The target is a glycosyltransferase subfamily 4-like N-terminal domain-containing protein from an Acidobacteriota bacterium, or possibly one domain of it: MKPCVLHLVDSFHQGGTERQALQLVRLLHEAGEYRVRMACLSGEGALRYEAERLELGEIPGFPLKSFYDANAVKQLRRLVHFIRAEEIELIHTHDFYTNIFGMTAAKLARTRHEKSSPFITDWIRRA

The starting binder is a nanobody: EVQLVESGGGLVQPGGSLRLSCAASGRTDSGVQMGWYRQAPGKGRELVAGIWTIVGVTGYADSVKGRFTISRDNAKNTLYLQMNSLRPEDTAVYYCAFITLSDEKDNIRDFRYWGQGTLVTVSS

The two are predicted to dock like this:
């Protein structure tokens, strides 16, 4: 039974972090030990097409206008729902804002399931 | 339900300091964010500083960066705002906000709670 891993990226703009995240996702997908999904805070950026060509499934966006407004909490709620609905077991965040969002969402998603299944792990914030 | 009680406001000269406190009580275990907002006469309420409570990350409005510090005592569910180098334009009613995200059988809901406000007057 393969664990489902979510990779949460800030955007798909061509940067070192974004390119490294996409390379890791591709390698994990090709290795076949994980079911791999992606999500983003912003769906913008030239690397979007490369991510879509991996055919991992829909890449949902959680767009932020401000980090501390009502919309940010709404997007957090949407992320928690996505993690539960897709039975995400592991979350890999690739930058500062995704680390905050991913860790918070993973913790909240676990509070619904008092048993270890589904299990959600906050992981690795550096690229 | 969450109740918030602010304190620490007052009259201070420019360049002075104040420390605001916000004690949160009630069902605080579902908190995801706390913050300080302010409302000057004739203006809307604006964010001053916020904290994501689970990860402890803070943020500030540009107008207060380097002068104000938000902090939290996790054991007491108390939020602080240390205000240094105060200016007349910092004069406002300061409000504490507490945001929860609760789960009720697949119905995830967010709630925002406000305190009553505490007046800060910076007078030259």
């Amino acid at each position: 039974m393969k664990p489902c891993v979510l990779h949460l990226v800030d955007s798909f703009h061509q940067g070192g972090t974004e390119r490294q995240a996409l390379q890791l996702v591709r390698l994990l997908h090709e290795a076949g030990e994980y079911r791999v999904r992606m999500a983003c805070l912003s769906g913008e950026g030239a690397l979007r097409y490369e991510a879509e060509r991996l055919e991992l499934g829909e890449i949902p966006g959680f767009p932020l206008k401000s980090f501390y407004d009502a919309n940010a909490v709404k997007q957090l709620r949407r992320l928690v729902h996505f993690i539960r609905a897709e039975e995400i077991e592991l979350i890999h965040t690739h930058d500062f804002y995704t680390n905050i969002f991913g860790m918070t969402a993973a913790k909240l998603a676990r509070t619904r399931h008092e048993k270890s299944s589904p299990f959600i792990t906050d992981w690795i914030r550096r690229a | 339900e969450v109740q918030l009680v602010e304190s620490g406001g007052g009259l201070v000269q420019p360049g002075g300091s104040l420390r605001l406190s916000c004690a949160a009580s009630g069902r605080t275990d579902s908190g995801v964010q706390m913050g300080w907002y302010r409302q000057a006469p004739g203006k809307g309420r604006e964010l001053v500083a916020g904290i994501w409570t689970i990860v402890g990350v803070t943020g500030y409005a540009d107008s207060v960066k380097g002068r104000f510090t938000i902090s939290r005592d996790n054991a007491k569910n108390t939020l602080y705002l240390q205000m240094n180098s105060l200016r007349p334009e910092d004069t406002a009613v300061y409000y504490c906000a507490f945001i929860t995200l609760s789960d009720e059988k697949d119905n995830i809901r967010d709630f925002r709670y406000w305190g009553q406000g505490t007046l800060v007057t910076v007078s030259s």

Residues are numbered sequentially along each chain, not by an antibody scheme. All structures and binding changes here are computed predictions, with no laboratory measurement behind them.

The target site combines a loop, Phe67 to Asp69, with a helical surface. Hydrophobic residues there, including Val73, Leu76, Val80 and Ile100, lie alongside the positively charged Lys74, Arg77 and Arg84. The nanobody's CDR2 and framework gather around target Tyr68, CDR1 touches both loop and helices, and CDR3 follows the helix from Val73 to Arg84. Each variant is made from the best design so far, called the parent sequence.

Introduce Asp110Gly in CDR3 and what you get is a large decline in predicted binding. The aspartate rests against target Val73 and forms a salt bridge with Arg77. With glycine, the nanobody cannot be placed reliably, so lost charge pairing and a floppier loop are only possible explanations. The parent sequence stays.

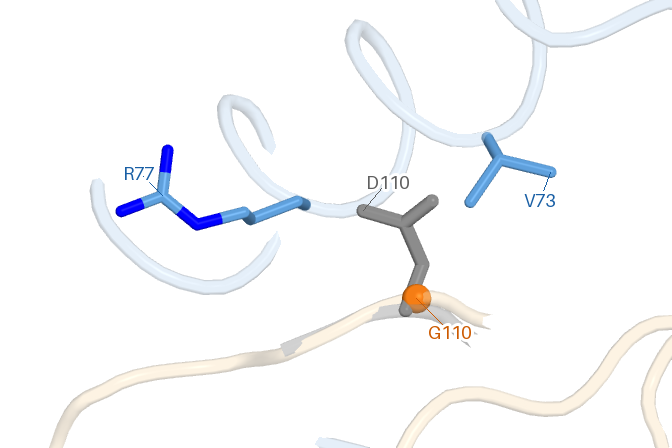
Asp110Gly with target Val73 and Arg77, showing the old side chain in gray, the new residue in orange and the target's residues in blue. Each close-up shows one of several predicted models, with close polar atoms joined by dashes; the description keeps to bonds found in a majority of the models.

With the Gly59Arg variant, binding is expected to fall far below that of the parent sequence. This CDR2 glycine makes a backbone hydrogen bond to target Tyr68. The variant yields no trustworthy complex and is dropped; a long, charged side chain may not fit so close to the target loop.

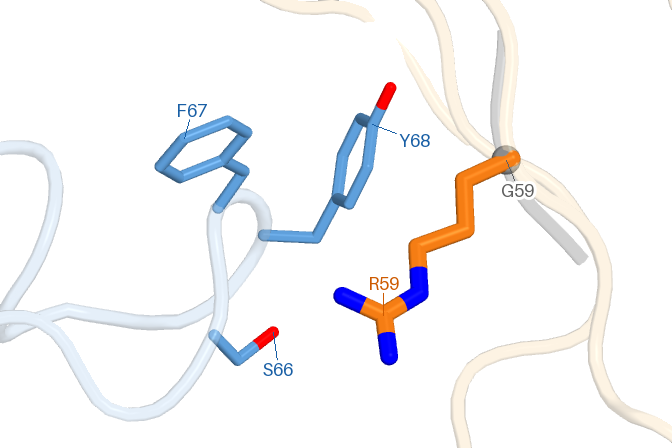
Gly59Arg beside target Ser66, Phe67 and Tyr68.

Note on Asp103Lys: predicted binding stays about level. In CDR3, the aspartate's salt bridge with target Arg84 gives way to a lysine lying against that arginine, positive next to positive. The reversal is not kept, but its tolerance suggests that this bridge contributes little.

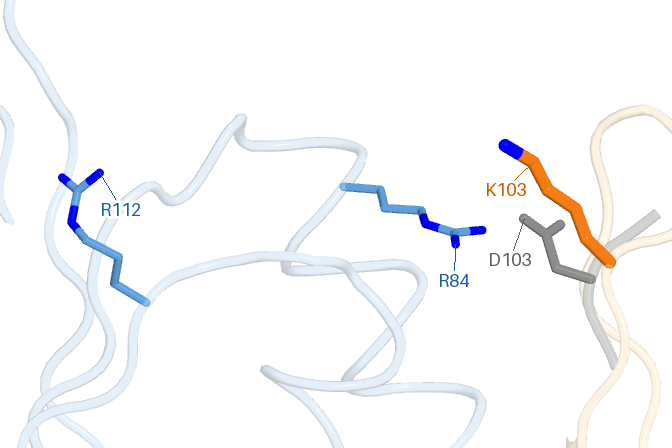
Asp103Lys with target Arg84 and Arg112.

Introduce Ile54Val in CDR2 and you get no real shift in modelled binding. The smaller valine keeps isoleucine's contact with target Lys107 and adds Thr104, while binder Tyr37 loses its hydrogen bond to the target Tyr68 backbone. These changes may offset each other, and isoleucine stays.

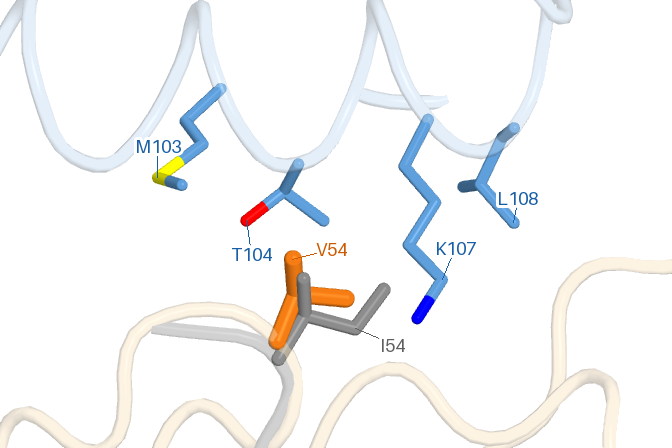
Ile54Val among target Met103, Thr104, Lys107 and Leu108.

Once Ile99Phe is in place, binding is expected to increase greatly over the parent sequence. Isoleucine at this CDR3 position touches only target Val73, whereas phenylalanine also reaches Asp69 and Ala70. Binder Val32 and Gln33 gain contact with Val73 as Asp110 loses it, and Gln33 adds a hydrogen bond to the target Phe67 backbone. The broad ring probably fills space where loop meets helix. This variant becomes the parent sequence.

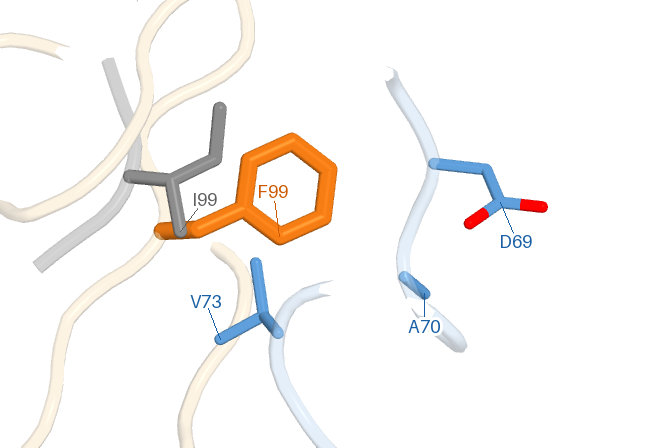
Ile99Phe with target Asp69, Ala70 and Val73.

For Val55Gly/Gly59Gln, predicted binding goes down sharply. Within CDR2, position 55 gives up its hydrophobic contact with target Met103 and only grazes Ile100. Gln59 leans on target Tyr68 but lacks glycine's backbone hydrogen bond, and binder Trp52 loses its bond to the target Phe67 backbone, bonding to Thr104 instead. Either mutation could be responsible, though the earlier arginine result casts suspicion on position 59. Both are discarded.

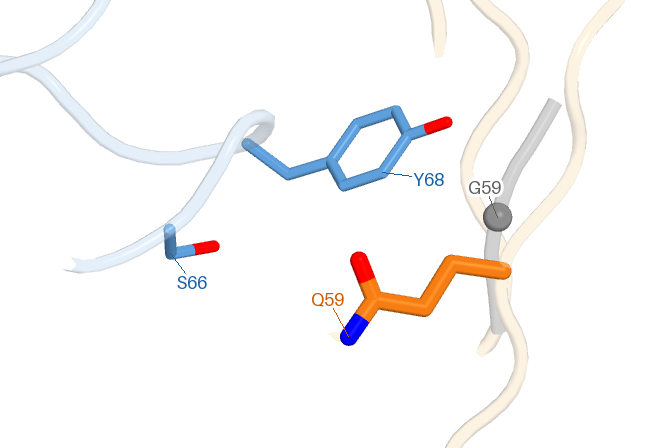
Gly59Gln beside target Ser66 and Tyr68.

Introduce Ile108Leu/Arg112Glu in CDR3 and the result is an improvement in predicted binding. Leucine keeps target Arg77 and Val80 while exchanging Arg84 for His81. Binder residue 112 touches target Ala70 before and after, and a few contacts lapse elsewhere, including binder Val57's backbone hydrogen bond to target Tyr68. Leucine may fit the helix better, or glutamate may suit its positive charge, but the effects cannot be separated. Both are carried forward.

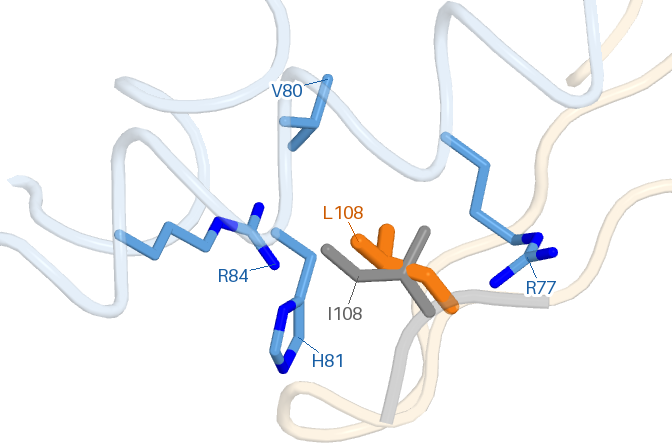
Ile108Leu with target Arg77, Val80, His81 and Arg84.

In the Trp52Phe/Leu101Ile variant, binding is expected to stay level with the parent sequence. Phenylalanine in CDR2 still touches target Phe67, Tyr68 and Ile100, but loses Ala72, Phe101 and Thr104 and has no ring NH to donate to the Phe67 backbone. In CDR3, isoleucine keeps target Leu76 and Arg77 and adds Val73. A smaller aromatic ring may suffice, or the two mutations may compensate for each other. Neither is kept.

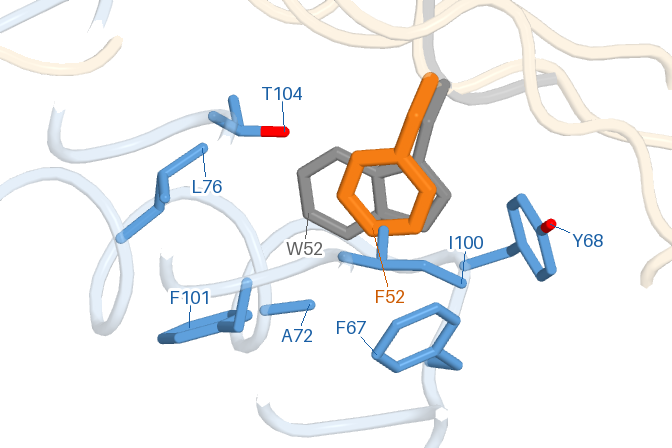
Trp52Phe amid target residues including Phe67, Tyr68, Ala72 and Ile100.

Note on Gly50Tyr/Asp110Gly: computed binding drops steeply. Tyrosine in CDR2 presses on target Tyr68, which glycine hardly reached, while binder Trp52 and Gly59 lose their packing and hydrogen bond, respectively, with that residue. Position 110 forfeits salt bridges with target Lys74 and Arg77 and makes no lasting contact. Asp110Gly was already damaging alone, so it could explain the drop, leaving the tyrosine's effect uncertain. The pair is set aside.

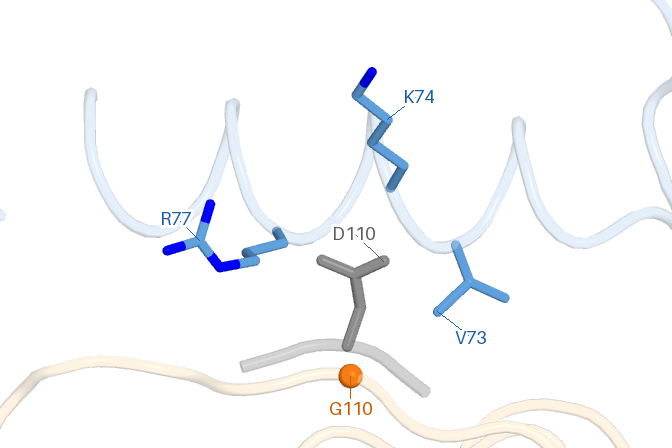
Asp110Gly with target Val73, Lys74 and Arg77.

Make the Asp106Gly mutation in CDR3 and predicted binding hardly moves. A salt bridge with target Arg84 dwindles to a glancing contact. As at position 103, pairing with this arginine appears dispensable, perhaps because water competes well for the charges. The parent sequence is unchanged.

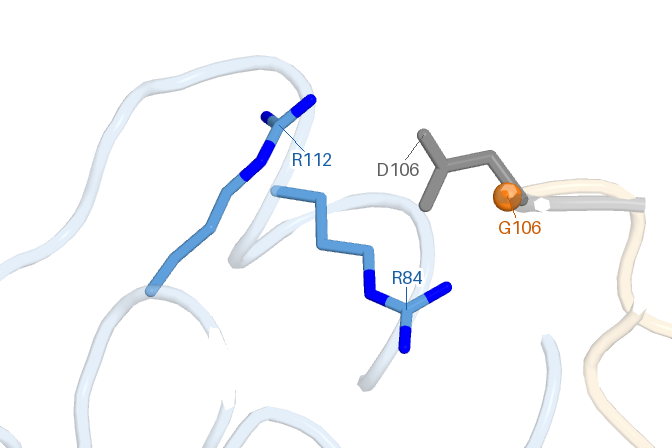
Asp106Gly near target Arg84 and Arg112.

Once Gln33Leu enters CDR1, binding is expected to increase relative to the parent sequence. Glutamine touches target Tyr68 and hydrogen-bonds to the backbone of Phe67 and Asp69. Leucine gives up those bonds and nestles against Tyr68, Asp69 and Val73, while binder Trp52 also gains contact with Val73. A polar group must shed water before bonding at an interface, so hydrophobic packing may be the better bargain here. Leu33 is carried forward.

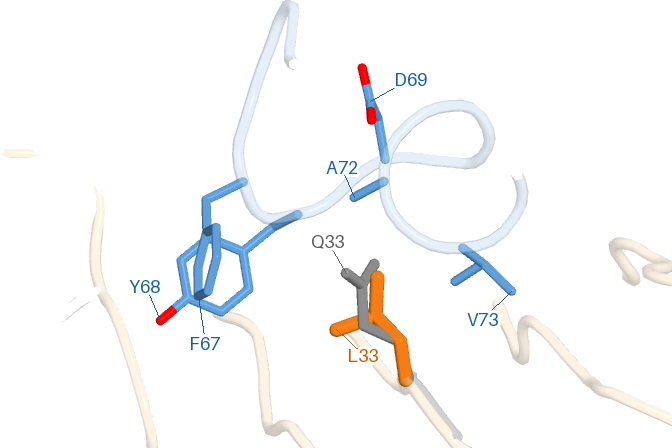
Gln33Leu with target Phe67, Tyr68, Asp69, Ala72 and Val73.

As for Leu33Ile/Gly50Thr, modelled binding goes down. Isoleucine, which branches closer to the backbone, retains target Val73 but loses Tyr68 and Asp69. Threonine makes fuller contact with Tyr68 than glycine does, yet binder Val32 and Trp52 both lose Val73. A poorer shape at 33 or crowding at 50 could be the cause, and neither mutation is adopted.

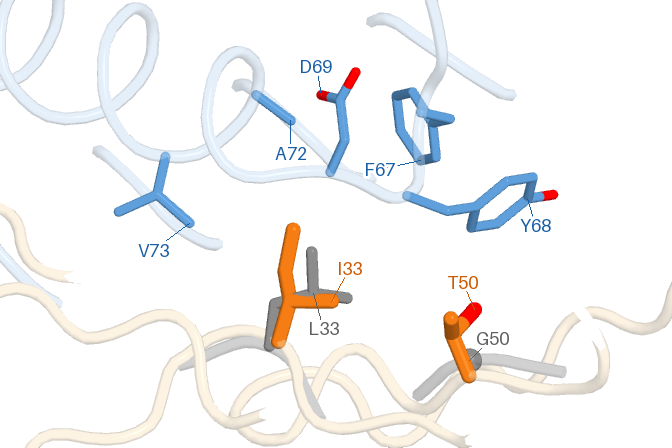
Leu33Ile/Gly50Thr with target Phe67, Tyr68, Asp69, Ala72 and Val73.

Introduce Arg109Tyr/Glu112Gln in CDR3 and you see essentially no shift in predicted binding. Before and after, position 109 only brushes target Arg77, and position 112 only brushes Ala70. Such marginal positions probably tolerate varied chemistry, and the result hints that binder Glu112's charge is not essential. The parent sequence stands.

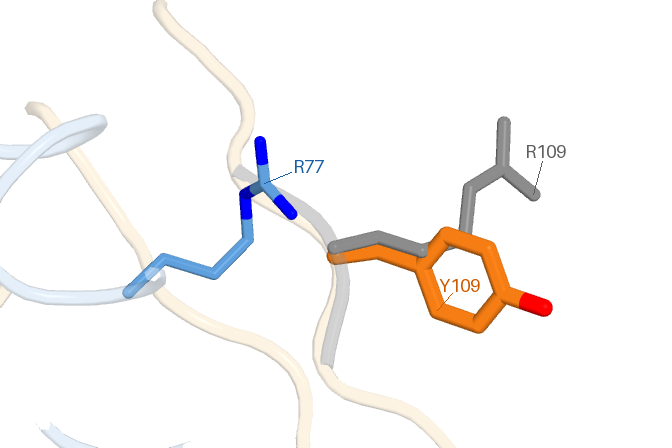
Arg109Tyr beside target Arg77.

With Val57Ser in CDR2, binding is expected to roughly match the parent sequence. Valine lies against target Phe96 and Ile100, while the small, polar serine keeps only Ile100. The Phe96 contact therefore seems to add little, though valine is retained.

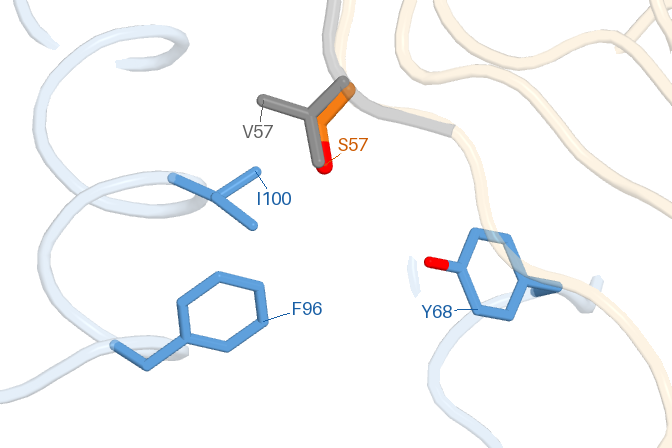
Val57Ser with target Tyr68, Phe96 and Ile100.

Note on Asp106Asn: predicted binding stays put. The neutral amide loses the salt bridge with target Arg84 and instead touches and hydrogen-bonds to the target's Arg112. Together with the glycine result, this suggests that the CDR3 position needs no negative charge. The mutation is not taken up.

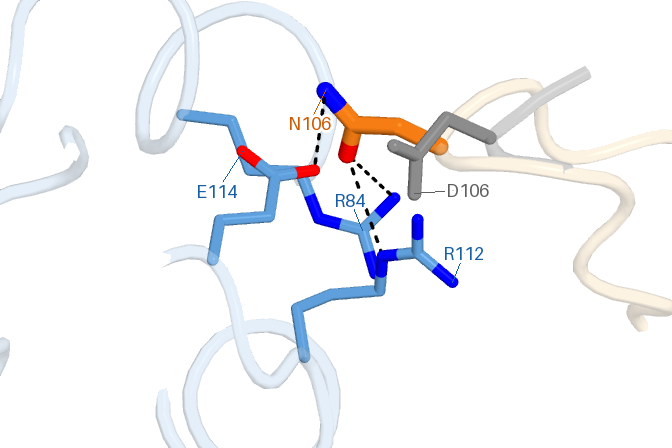
Asp106Asn with target Arg84, Arg112 and Glu114.

The best design overall carries Gln33Leu/Ile99Phe/Ile108Leu/Arg112Glu, has a confidently modelled interface and is predicted to bind far better than the starting nanobody: EVQLVESGGGLVQPGGSLRLSCAASGRTDSGVLMGWYRQAPGKGRELVAGIWTIVGVTGYADSVKGRFTISRDNAKNTLYLQMNSLRPEDTAVYYCAFFTLSDEKDNLRDFEYWGQGTLVTVSS

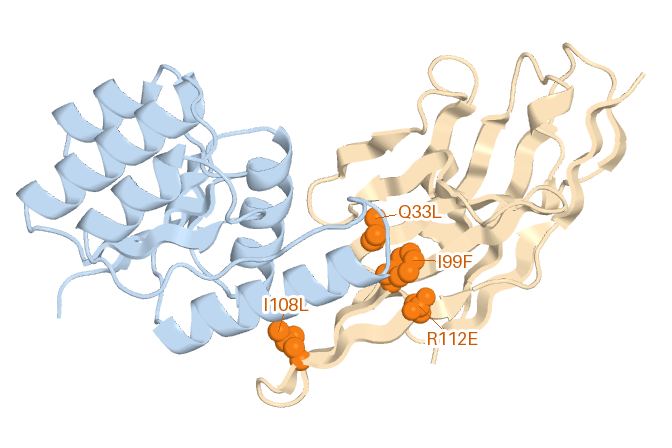
The whole final complex, with the target in pale blue, the binder in pale orange and the side chains that differ from the start as orange spheres.

For this target, the predictions favor close hydrophobic packing from Tyr68 to Val73. The clearest gains come from an aromatic ring at binder position 99 and leucine at 33, even at the cost of hydrogen bonds. Binder Tyr37, Leu47 and an aromatic residue at 52 complete the surroundings of target Tyr68. Along the helix, binder Val32, Leu101 and Leu108 supply aliphatic contacts, although the benefit of Leu108 is seen only together with Glu112.

The predictions also favor aspartate at binder position 110, facing target Lys74 and Arg77, whereas the charge at either 103 or 106, facing Arg84, appears optional. Binder positions 54, 57, 109 and 112 tolerate the substitutions tried. The main things to avoid are glycine at 110 and long side chains at 59. Enlarging Gly50, removing the Val55 side chain and placing isoleucine at 33 also call for caution, though each is disfavored only in combination with another mutation.